The target is a nucleotidyltransferase with this sequence: MSFDKESPEMLLLLQTFEKHDVEYLIVGGFAVNRYGYNRTTGDLDIYLRDTIKNRKKLIEAIDEMGYGRYDMLLEVPIIAGYCEIMMDDGMYADLMTDIPGLDKEKYDEYLDMATVDLINDFKVYFLHYNHLIDNKRATNRIKDQLDIQELERINKKS

The starting binder is a nanobody of 125 residues: QVQLVETGGGLVQAGGSLRLSCAASGRNSNPYAMAWFRQAPGTEREFVALIDIRGFRIYADSVKGRFVISRDNDKNMAYLQMNSLKSEDTAIYYCGAAREPIGFGFYLPEKYDYWGQGTQVTVSS

The predicted pose of the binder on its target:
């Protein structure tokens, strides 16, 4: 997987999340890439456990990156497309605590089943394949239908 | 030292759209945050939307899904695209800017260092 050559800043962010025990799962285009469908993707889409404890850890990790202290994240909804933070290389981290097709009250299950990769001596967490498919079926844009079709074709053969 | 100038206000029919612009000028001007507030007659200045230098955005509940804030850091511009306008959106719209990060209290006018003169938006039925 060529995940790490896309953005050293992205890898630093994820390493910093692990350092602070931020509970997260990569979703969206990078998760699609992880399961074998290499198509163009933009933002780093991050699905977070929605607890005050995890939000505090997130704030500390973002602050350590030098991006600023976003303590308002304890008060505002964390919604995809609204909670984007530009990283130093111009890529965006898109933060969310709720995604279609999944129930945030089941986050323990999602984290327990996550695909975990070891990159540069730290763990990186991807939403499990089945949960990614559930999310894309619920979102059901043309792009999501294509992602499902290609992912099923690729993973059915193996 | 930073001056803010709003443009784009006017009269529009309910359901219509307007795009407001806020130009920041002045020496070494690159505000950390830019925001829109509005004030209808007899009311306090009300938070509408904020965008910071990293693209993080906050919207008031009353405009969420209808208004889109954006920013061009190279030009020191902020924009407010207002869609599906309602009579209750009628107000003077003010651009505010802050030199330092805003955390808690982003909805309070006193957190912002600079203000424009305002631009009138009037939504008729």
């Amino acid at each position: 997987m060529s995940f790490d050559k896309e953005s050293p800043e992205m890898l630093l962010l994820l390493q910093t999340f692990e350092k602070h025990d931020v509970e997260y799962l990569i979703v969206g285009g990078f998760a699609v890439n992880r399961y074998g469908y290499n198509r163009t993707t933009g933002d780093l889409d991050i699905y977070l456990r929605d607890t005050i404890k995890n939000r505090k850890k997130l704030i500390e990790a973002i602050d350590e990156m030098g991006y600023g202290r976003y303590d308002m994240l304890l008060e505002v909804p964390i919604i995809a497309g609204y909670c984007e933070i530009m990283m130093d290389d111009g890529m965006y981290a898109d933060l969310m605590t709720d995604i279609p097709g999944l129930d945030k009250e089941k986050y323990d299950e999602y984290l327990d089943m996550a695909t975990v990769d070891l990159i540069n001596d730290f763990k990186v967490y991807f939403l499990h394949y089945n949960h990614l498919i559930d999310n894309k079926r619920a979102t059901n844009r043309i792009k999501d239908q294509l992602d499902i079709q290609e992912l099923e074709r690729i993973n059915k053969k193996s | 030292q930073v001056q803010l100038v709003e443009t784009g206000g006017g009269l529009v029919q309910a359901g219509g759209s307007l795009r407001l612009s806020c130009a920041a000028s002045g020496r070494n001007s690159n505000p950390y945050a830019m925001a829109w507030f509005r004030q209808a007659p007899g009311t306090e200045r009300e938070f509408v939307a904020l965008i910071d230098i990293r693209g993080f955005r906050i919207y008031a509940d009353s405009v969420k899904g209808r208004f889109v804030i954006s920013r061009d850091n190279d030009k020191n511009m902020a924009y407010l695209q207002m869609n599906s306008l309602k009579s209750e959106d009628t107000a003077i719209y003010y651009c505010g800017a802050a030199r330092e990060p805003i955390g808690f209290g982003f909805y309070l006018p006193e957190k912002y260092d600079y203000w424009g003169q305002g631009t009138q938006v009037t939504v008729s039925s």

Numbering runs sequentially along each chain, not by an antibody scheme. All structures and binding effects here come from computation, not measurement.

The site spans target residues 66 to 92, including a short helix from Asp71 to Glu75 and a strand from Glu84 to Met87. The binder's CDR2 loop lies along that strand, where its Arg54, Phe56 and Arg57 form backbone hydrogen bonds with target Met86, Glu84 and Tyr82, respectively. Phe104 and Phe106 of the binder's CDR3 loop meet the helix. Every swap is made in the binder, and each mutant is built from and compared with the baseline, the best design so far.

What happens when D52T+R54F+F56W removes two charges from CDR2 and enlarges an aromatic ring?

Result: The mutant underperforms badly in silico, with no reliable placement on the target. In the baseline, binder Asp52 hydrogen-bonds to target Tyr70, Arg54 forms a salt bridge with target Asp88, and Phe56 nestles among target Tyr70, Met72, Leu73, Cys83 and Ile85. Any of the swaps could be responsible.

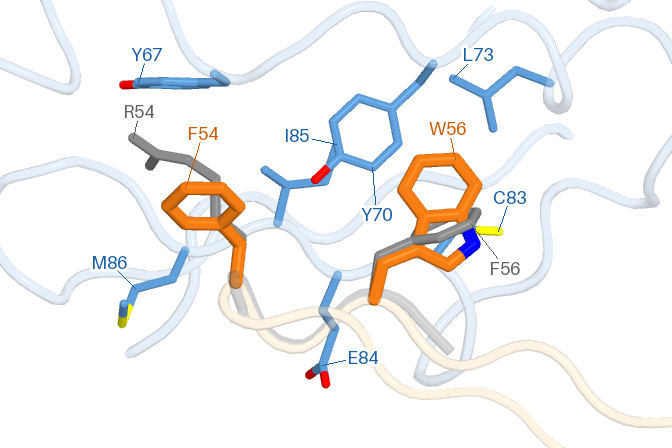
F56W and R54F are overlaid on the baseline pose near target Tyr70, Ile85 and Met86, with old side chains gray, new ones orange and target residues blue. Throughout, dashed lines are the polar contacts of just the one model drawn; only those that persist from model to model count as bonds in the text.

How does S29F+F56L+G103L, with a hydrophobic swap in each CDR, compare?

Result: The modelled interface deteriorates. Leu56 keeps target Tyr70 and Ile85 but loses Met72, Leu73 and Cys83, suggesting that it fills this patch less fully than phenylalanine. Binder Arg57 gains contacts with target Glu84 and Tyr92, while binder Arg54 loses target Ile85 and its backbone pairing with Met86. Phe29 makes no lasting contact, and Leu103 only grazes target Met72.

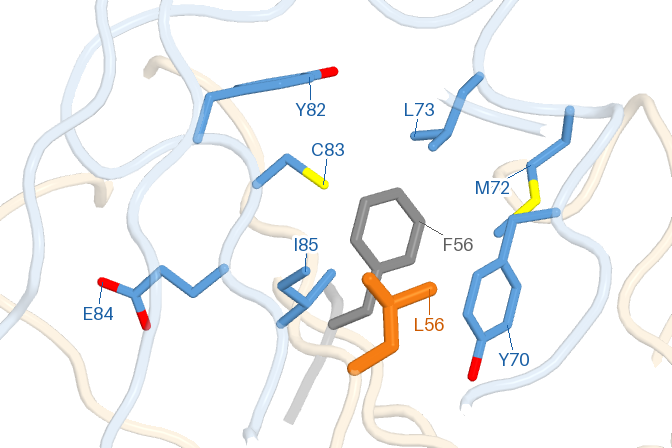
F56L is shown among target Tyr70, Met72, Leu73 and Ile85.

What follows from P31L+G103D+F104L, which alters CDR1 and two neighbours in CDR3?

Result: These swaps are expected to reduce affinity. Asp103 gains hydrogen bonds to the backbone of target Asp71 and Met72, but brings its negative charge close to that of Asp71, which may outweigh the gain. Leu104 still rests against target Asp71 and Glu75, though without the backbone hydrogen bond Phe104 makes. Leu31 stays off the interface, and binder Lys64 loses contact with target Tyr82.

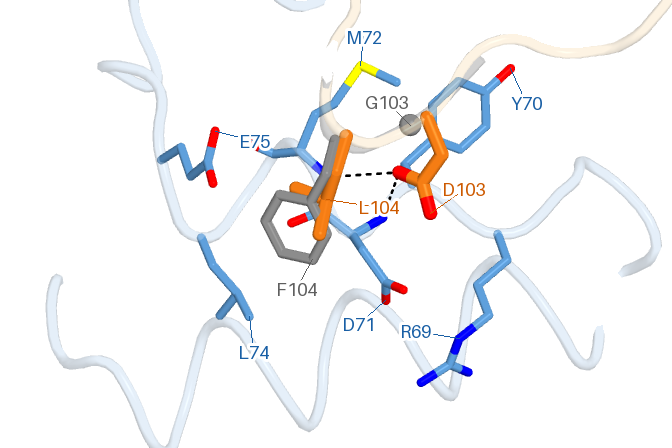
F104L and G103D appear beside target Asp71, Met72 and Glu75.

How does I53V+R54S+I102E fare, shortening two CDR2 side chains and adding an acid to CDR3?

Result: It underperforms by a wide margin in silico, and its position on the target is uncertain. The original isoleucines merely brush target Met86 and Met72. Serine cannot reproduce arginine's salt bridge to target Asp88, making R54S a plausible but unproven cause.

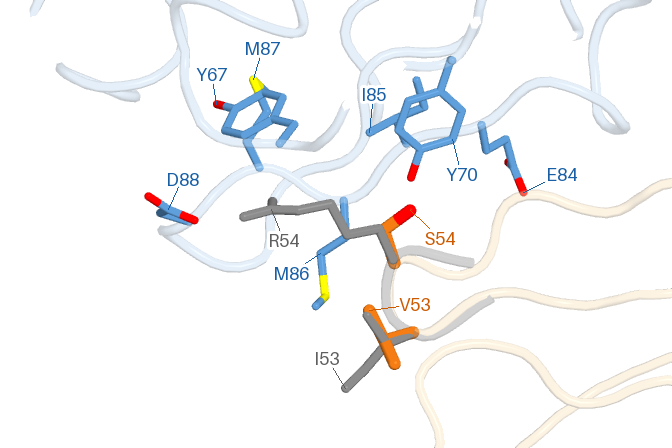
R54S and I53V are overlaid on the baseline pose near target Tyr67, Met86 and Asp88.

What does the charge reversal D52K do alone?

Result: A large loss of affinity is predicted, and no dependable complex emerges. Binder Asp52 sits against target Tyr70 and hydrogen-bonds to it. Lysine's greater length or positive charge presumably fits poorly there.

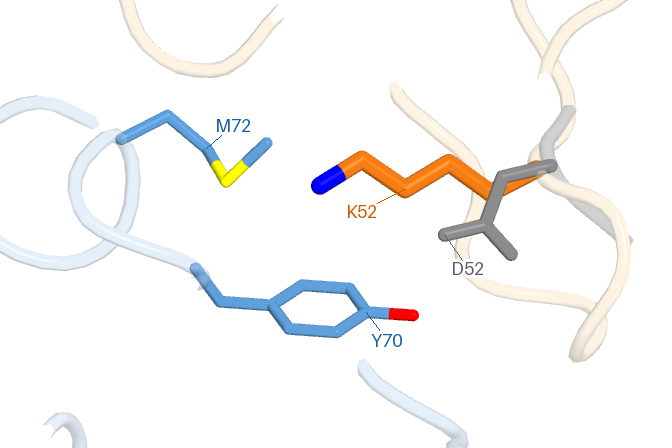
D52K is overlaid on the baseline pose beside target Tyr70 and Met72.

What if R54L puts a purely hydrophobic side chain against the target's strand?

Result: The modelled interface deteriorates sharply, leaving no trustworthy pose. Arg54 lies against target Tyr67 and Ile85, hydrogen-bonds to the Met86 backbone and pairs with Asp88. Leucine offers nonpolar surface but no charge or side-chain hydrogen bonds, so packing alone seems insufficient.

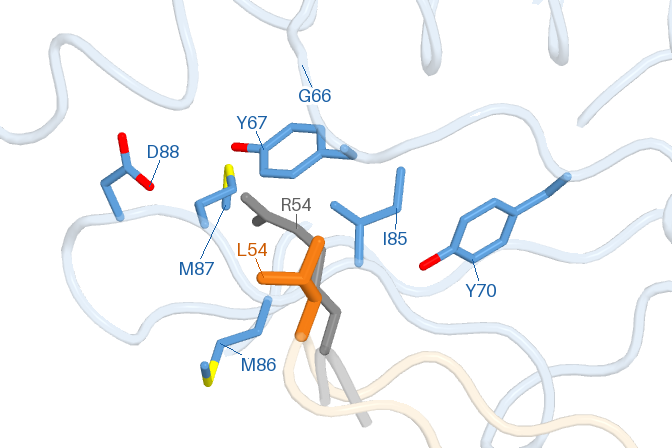
R54L is shown with target Tyr67, Ile85, Met86 and Asp88.

How does the binder respond to Y32E+D52E+Y59P, with one swap in CDR1 and two in CDR2?

Result: This mutant outperforms the baseline in silico and replaces it. Glu32 gives up tyrosine's faint contacts around target Tyr67. Glu52 keeps the negative charge but loses the hydrogen bond to target Tyr70, and Pro59 still leans on target Tyr82. Binder Arg54 gains packing against target Met86, while binder Arg57 loses its salt bridge to target Glu84 and binder Lys64 leaves Tyr82. These contacts do not readily explain the gain, and no single swap can be credited.

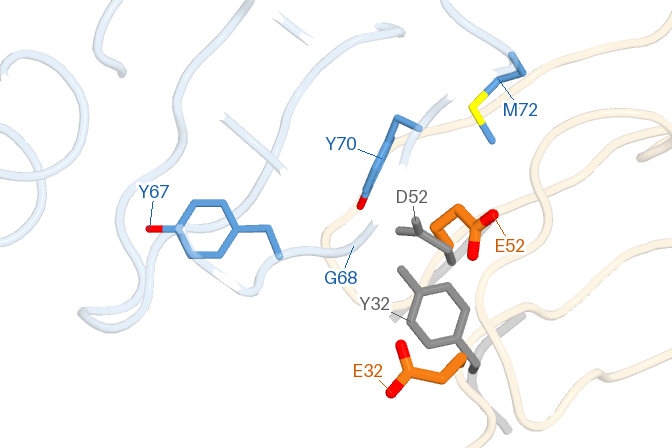
D52E and Y32E appear near target Tyr67, Tyr70 and Met72.

With those three swaps carried forward, what is the effect of F104R in CDR3?

Result: The swap is expected to enhance affinity, and it joins the baseline. Like phenylalanine, Arg104 lies against target Asp71 and Glu75, but it adds a salt bridge to Glu75 and restores the backbone hydrogen bond to Asp71 seen in the starting design. A long, positively charged side chain appears to suit this acidic face of the helix, preserving packing while complementing its charge.

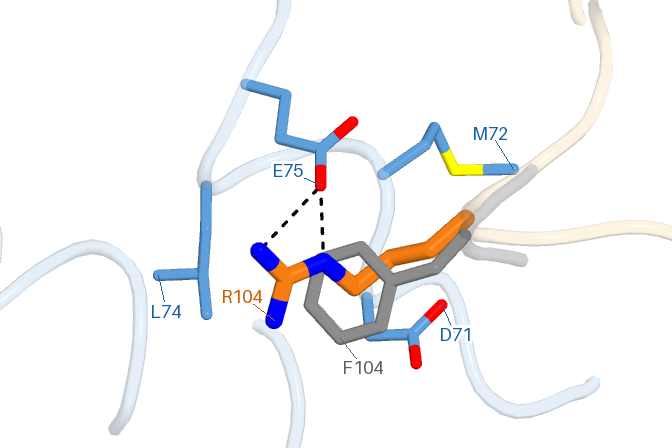
F104R is shown beside target Asp71 and Glu75.

What comes of adding bulk to CDR2 and CDR3 through R54W+G55T+G103N?

Result: In silico the mutant underperforms severely and cannot be placed with confidence. Tryptophan lacks the charge that pairs with target Asp88. Both binder glycines touch the target only lightly, although replacing them could restrict the loops' shapes. These effects cannot be separated here.

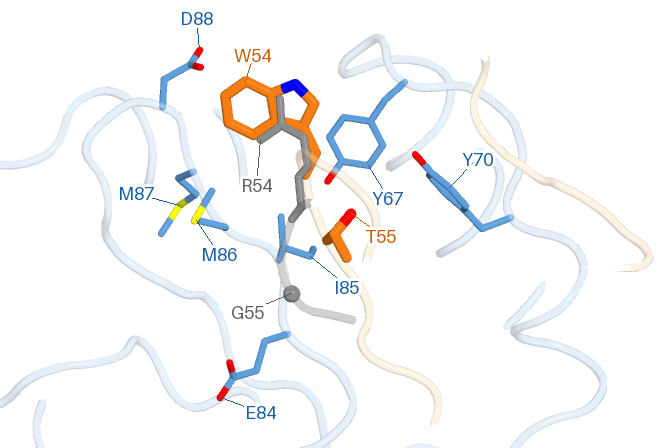
R54W and G55T appear with target Tyr67, Glu84, Met86 and Asp88.

How does R54Y, offering a ring and a hydroxyl, compare with the baseline?

Result: It is expected to reduce affinity greatly, and no clear binding mode is found. Tyrosine could in principle pack against target Tyr67 and donate a hydrogen bond, but its rigid, neutral ring is probably a poor match for a position that also reaches target Asp88.

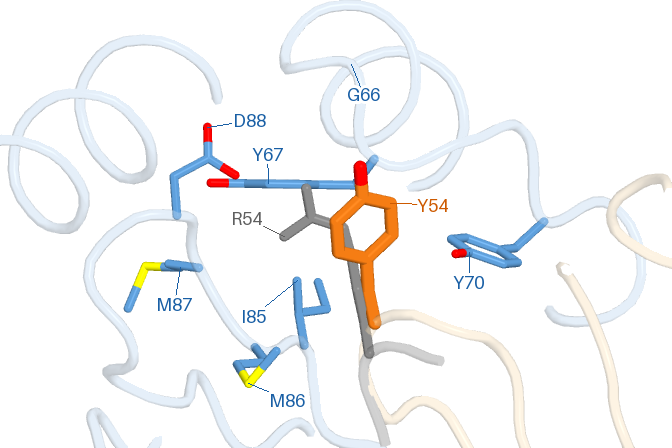
R54Y is drawn among target Tyr67, Ile85 and Asp88.

What about R54K, which keeps the positive charge?

Result: The modelled interface deteriorates drastically, and the pose becomes uncertain. Charge alone is apparently not enough. Arginine's flat guanidinium group donates hydrogen bonds in several directions, which may let it hold the target's Met86 backbone and Asp88 together in a way that the shorter lysine cannot.

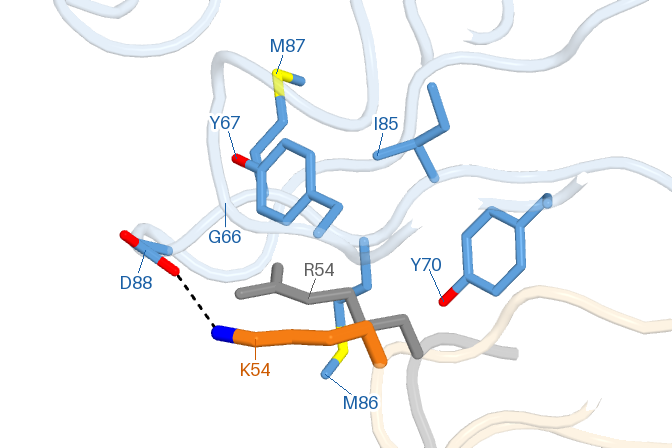
R54K is shown near target Met86, Met87 and Asp88.

What happens when R54Y+F56S+R104G changes contact residues in both CDR2 and CDR3?

Result: The mutant underperforms heavily in silico and docks differently. Tyr54 now meets target Val116, Leu118 and Lys123, Ser56 hydrogen-bonds to target Thr115 and the Met113 backbone, and Gly104 makes only glancing contacts. Removing two salt bridges and the Phe56 ring probably leaves too little to hold the binder at its original site.

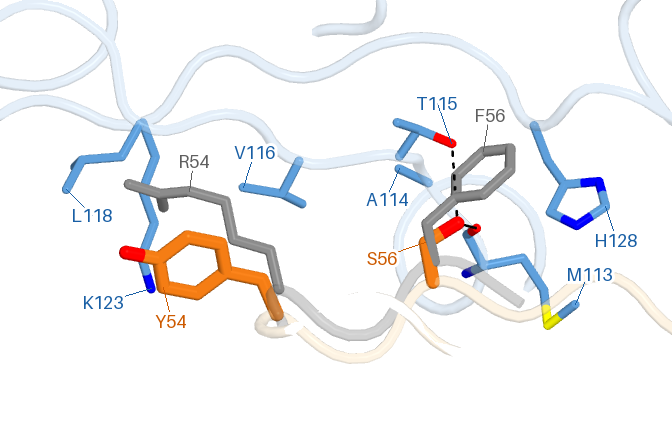
R54Y and F56S appear near target Thr115, Val116 and Leu118, with the baseline overlaid on the mutant's pose.

How does R54H fare, placing an imidazole ring beside the target's strand?

Result: Predicted affinity falls steeply, with no convincing pose. Histidine can form hydrogen bonds, but it is shorter than arginine and mostly uncharged at neutral pH, so it probably cannot bridge target Met86 and Asp88.

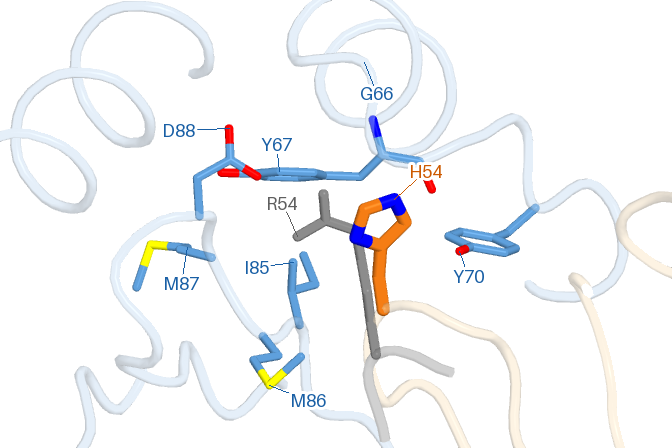
R54H is drawn with target Tyr67, Met86 and Asp88.

What do the three hydrophobic replacements in R54M+F56I+G103F produce?

Result: They are expected to reduce affinity substantially, and the complex is unresolved. Methionine mimics arginine's flexible stem without its charged tip, isoleucine lacks the ring that spans target Tyr70, Met72, Leu73 and Cys83, and Phe103 may crowd target Asp71. Each could contribute.

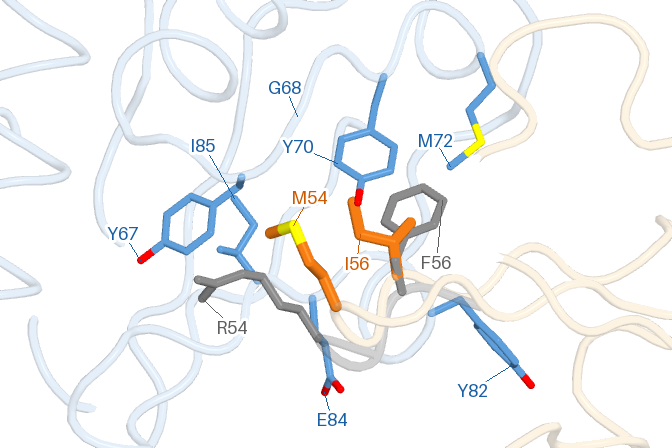
R54M and F56I are shown among target Tyr67, Tyr70, Met72 and Ile85.

Where does P59N+R104Y+F106Y, with one CDR2 swap and two new CDR3 tyrosines, leave the design?

Result: The modelled interface deteriorates severely, and no placement is reliable. Tyr104 cannot form the salt bridge to target Glu75, Tyr106 brings a polar hydroxyl to a position that meets the nonpolar target Met72 and Val76, and Asn59 replaces the ring resting on target Tyr82. Their individual costs are unknown.

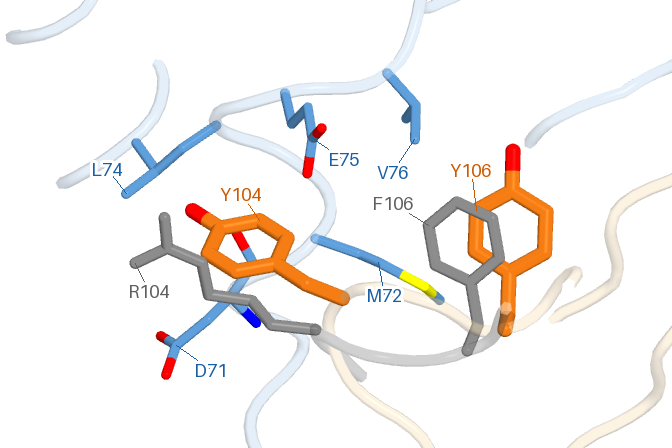
R104Y and F106Y appear beside target Met72, Glu75 and Val76.

What if P59Y alone restores the starting residue at this CDR2 position?

Result: The mutant greatly underperforms in silico and has no well-defined pose. Tyrosine in the starting design and proline in the baseline both contact target Tyr82, so the contacts do not explain the drop. Proline's constrained backbone may matter once the other swaps are present.

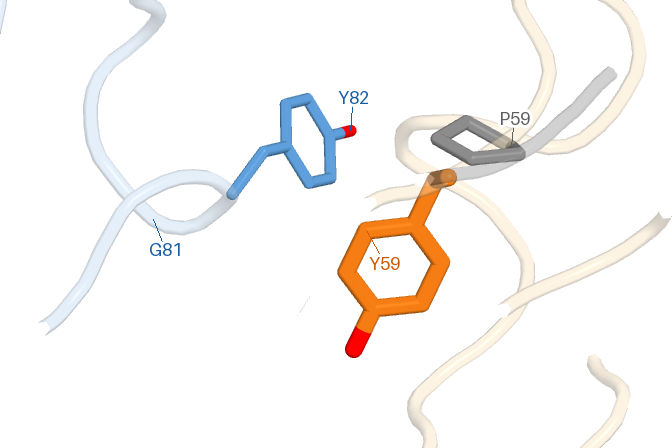
P59Y is shown next to target Gly81 and Tyr82.

How does the small polar amide introduced by R54N perform?

Result: Affinity is expected to drop sharply, and the binder cannot be reliably positioned. Asparagine donates hydrogen bonds, but it is neutral and probably too short to cover target Tyr67 and Ile85 while reaching Asp88.

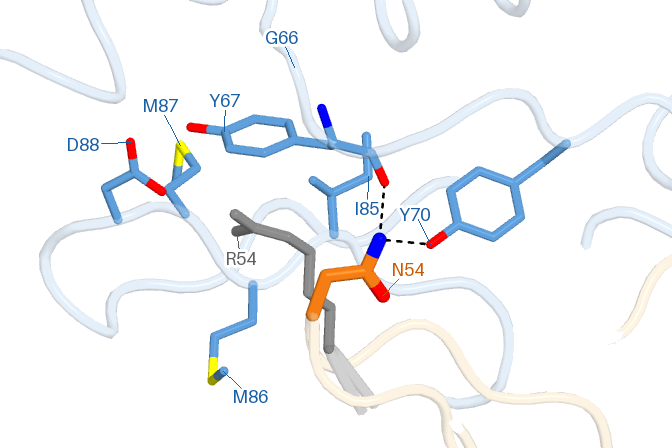
R54N is drawn near target Tyr67, Ile85 and Asp88.

What is the outcome of R54L+I58R+G103S, which relocates an arginine within CDR2 and adds a serine to CDR3?

Result: The modelled interface deteriorates greatly, without a credible pose. Leu54, already costly alone in the starting design, cannot pair with target Asp88. Arg58 puts a charge where isoleucine meets target Val76, and Ser103 replaces a glycine that only skims the target. Whether these two add to the loss is unclear.

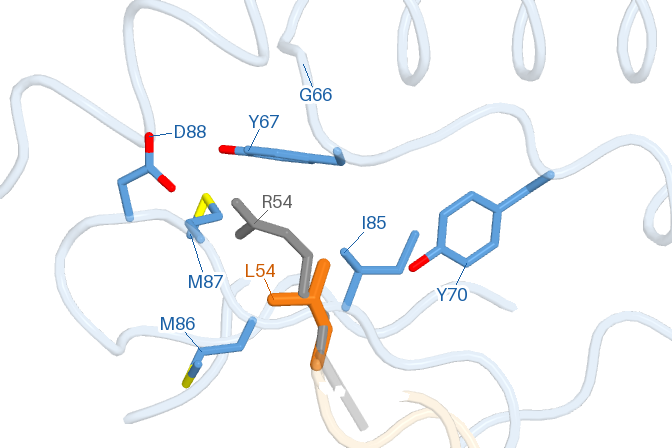
R54L is overlaid on the baseline pose near target Tyr67, Met86 and Asp88.

The best design overall carries Y32E+D52E+Y59P+F104R and far outperforms the starting nanobody in silico, with a confidently predicted interface. Its sequence is: QVQLVETGGGLVQAGGSLRLSCAASGRNSNPEAMAWFRQAPGTEREFVALIEIRGFRIPADSVKGRFVISRDNDKNMAYLQMNSLKSEDTAIYYCGAAREPIGRGFYLPEKYDYWGQGTQVTVSS

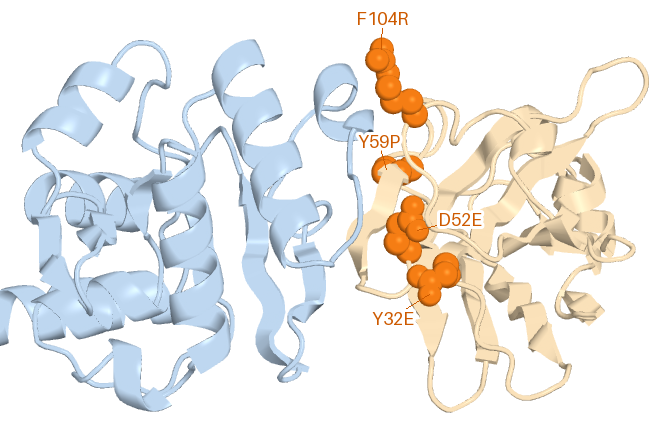
The whole final complex shows the target in pale blue and the binder in pale orange, with side chains that differ from the start as orange spheres.

Against this target, the predictions favor a CDR2 whose backbone pairs with target Tyr82, Glu84 and Met86. Binder position 54 calls for arginine, which combines packing, hydrogen bonding and a salt bridge to target Asp88. Phe56 covers the hydrophobic patch around target Tyr70 and Leu73, although no swap tests it alone. Nonpolar Ile58 and Phe106 of the binder meet target Val76, and Pro59 rests on target Tyr82, in a design that also carries Glu32 and Glu52. At binder position 104, facing target Asp71 and Glu75, arginine is favored over phenylalanine.

The predictions argue against replacing binder Arg54, even with lysine, against lysine at position 52, and against returning Pro59 to tyrosine in the final design. More tentatively, since the evidence comes from combined swaps, they discourage shrinking binder Phe56 or placing an acid at position 103 beside target Asp71.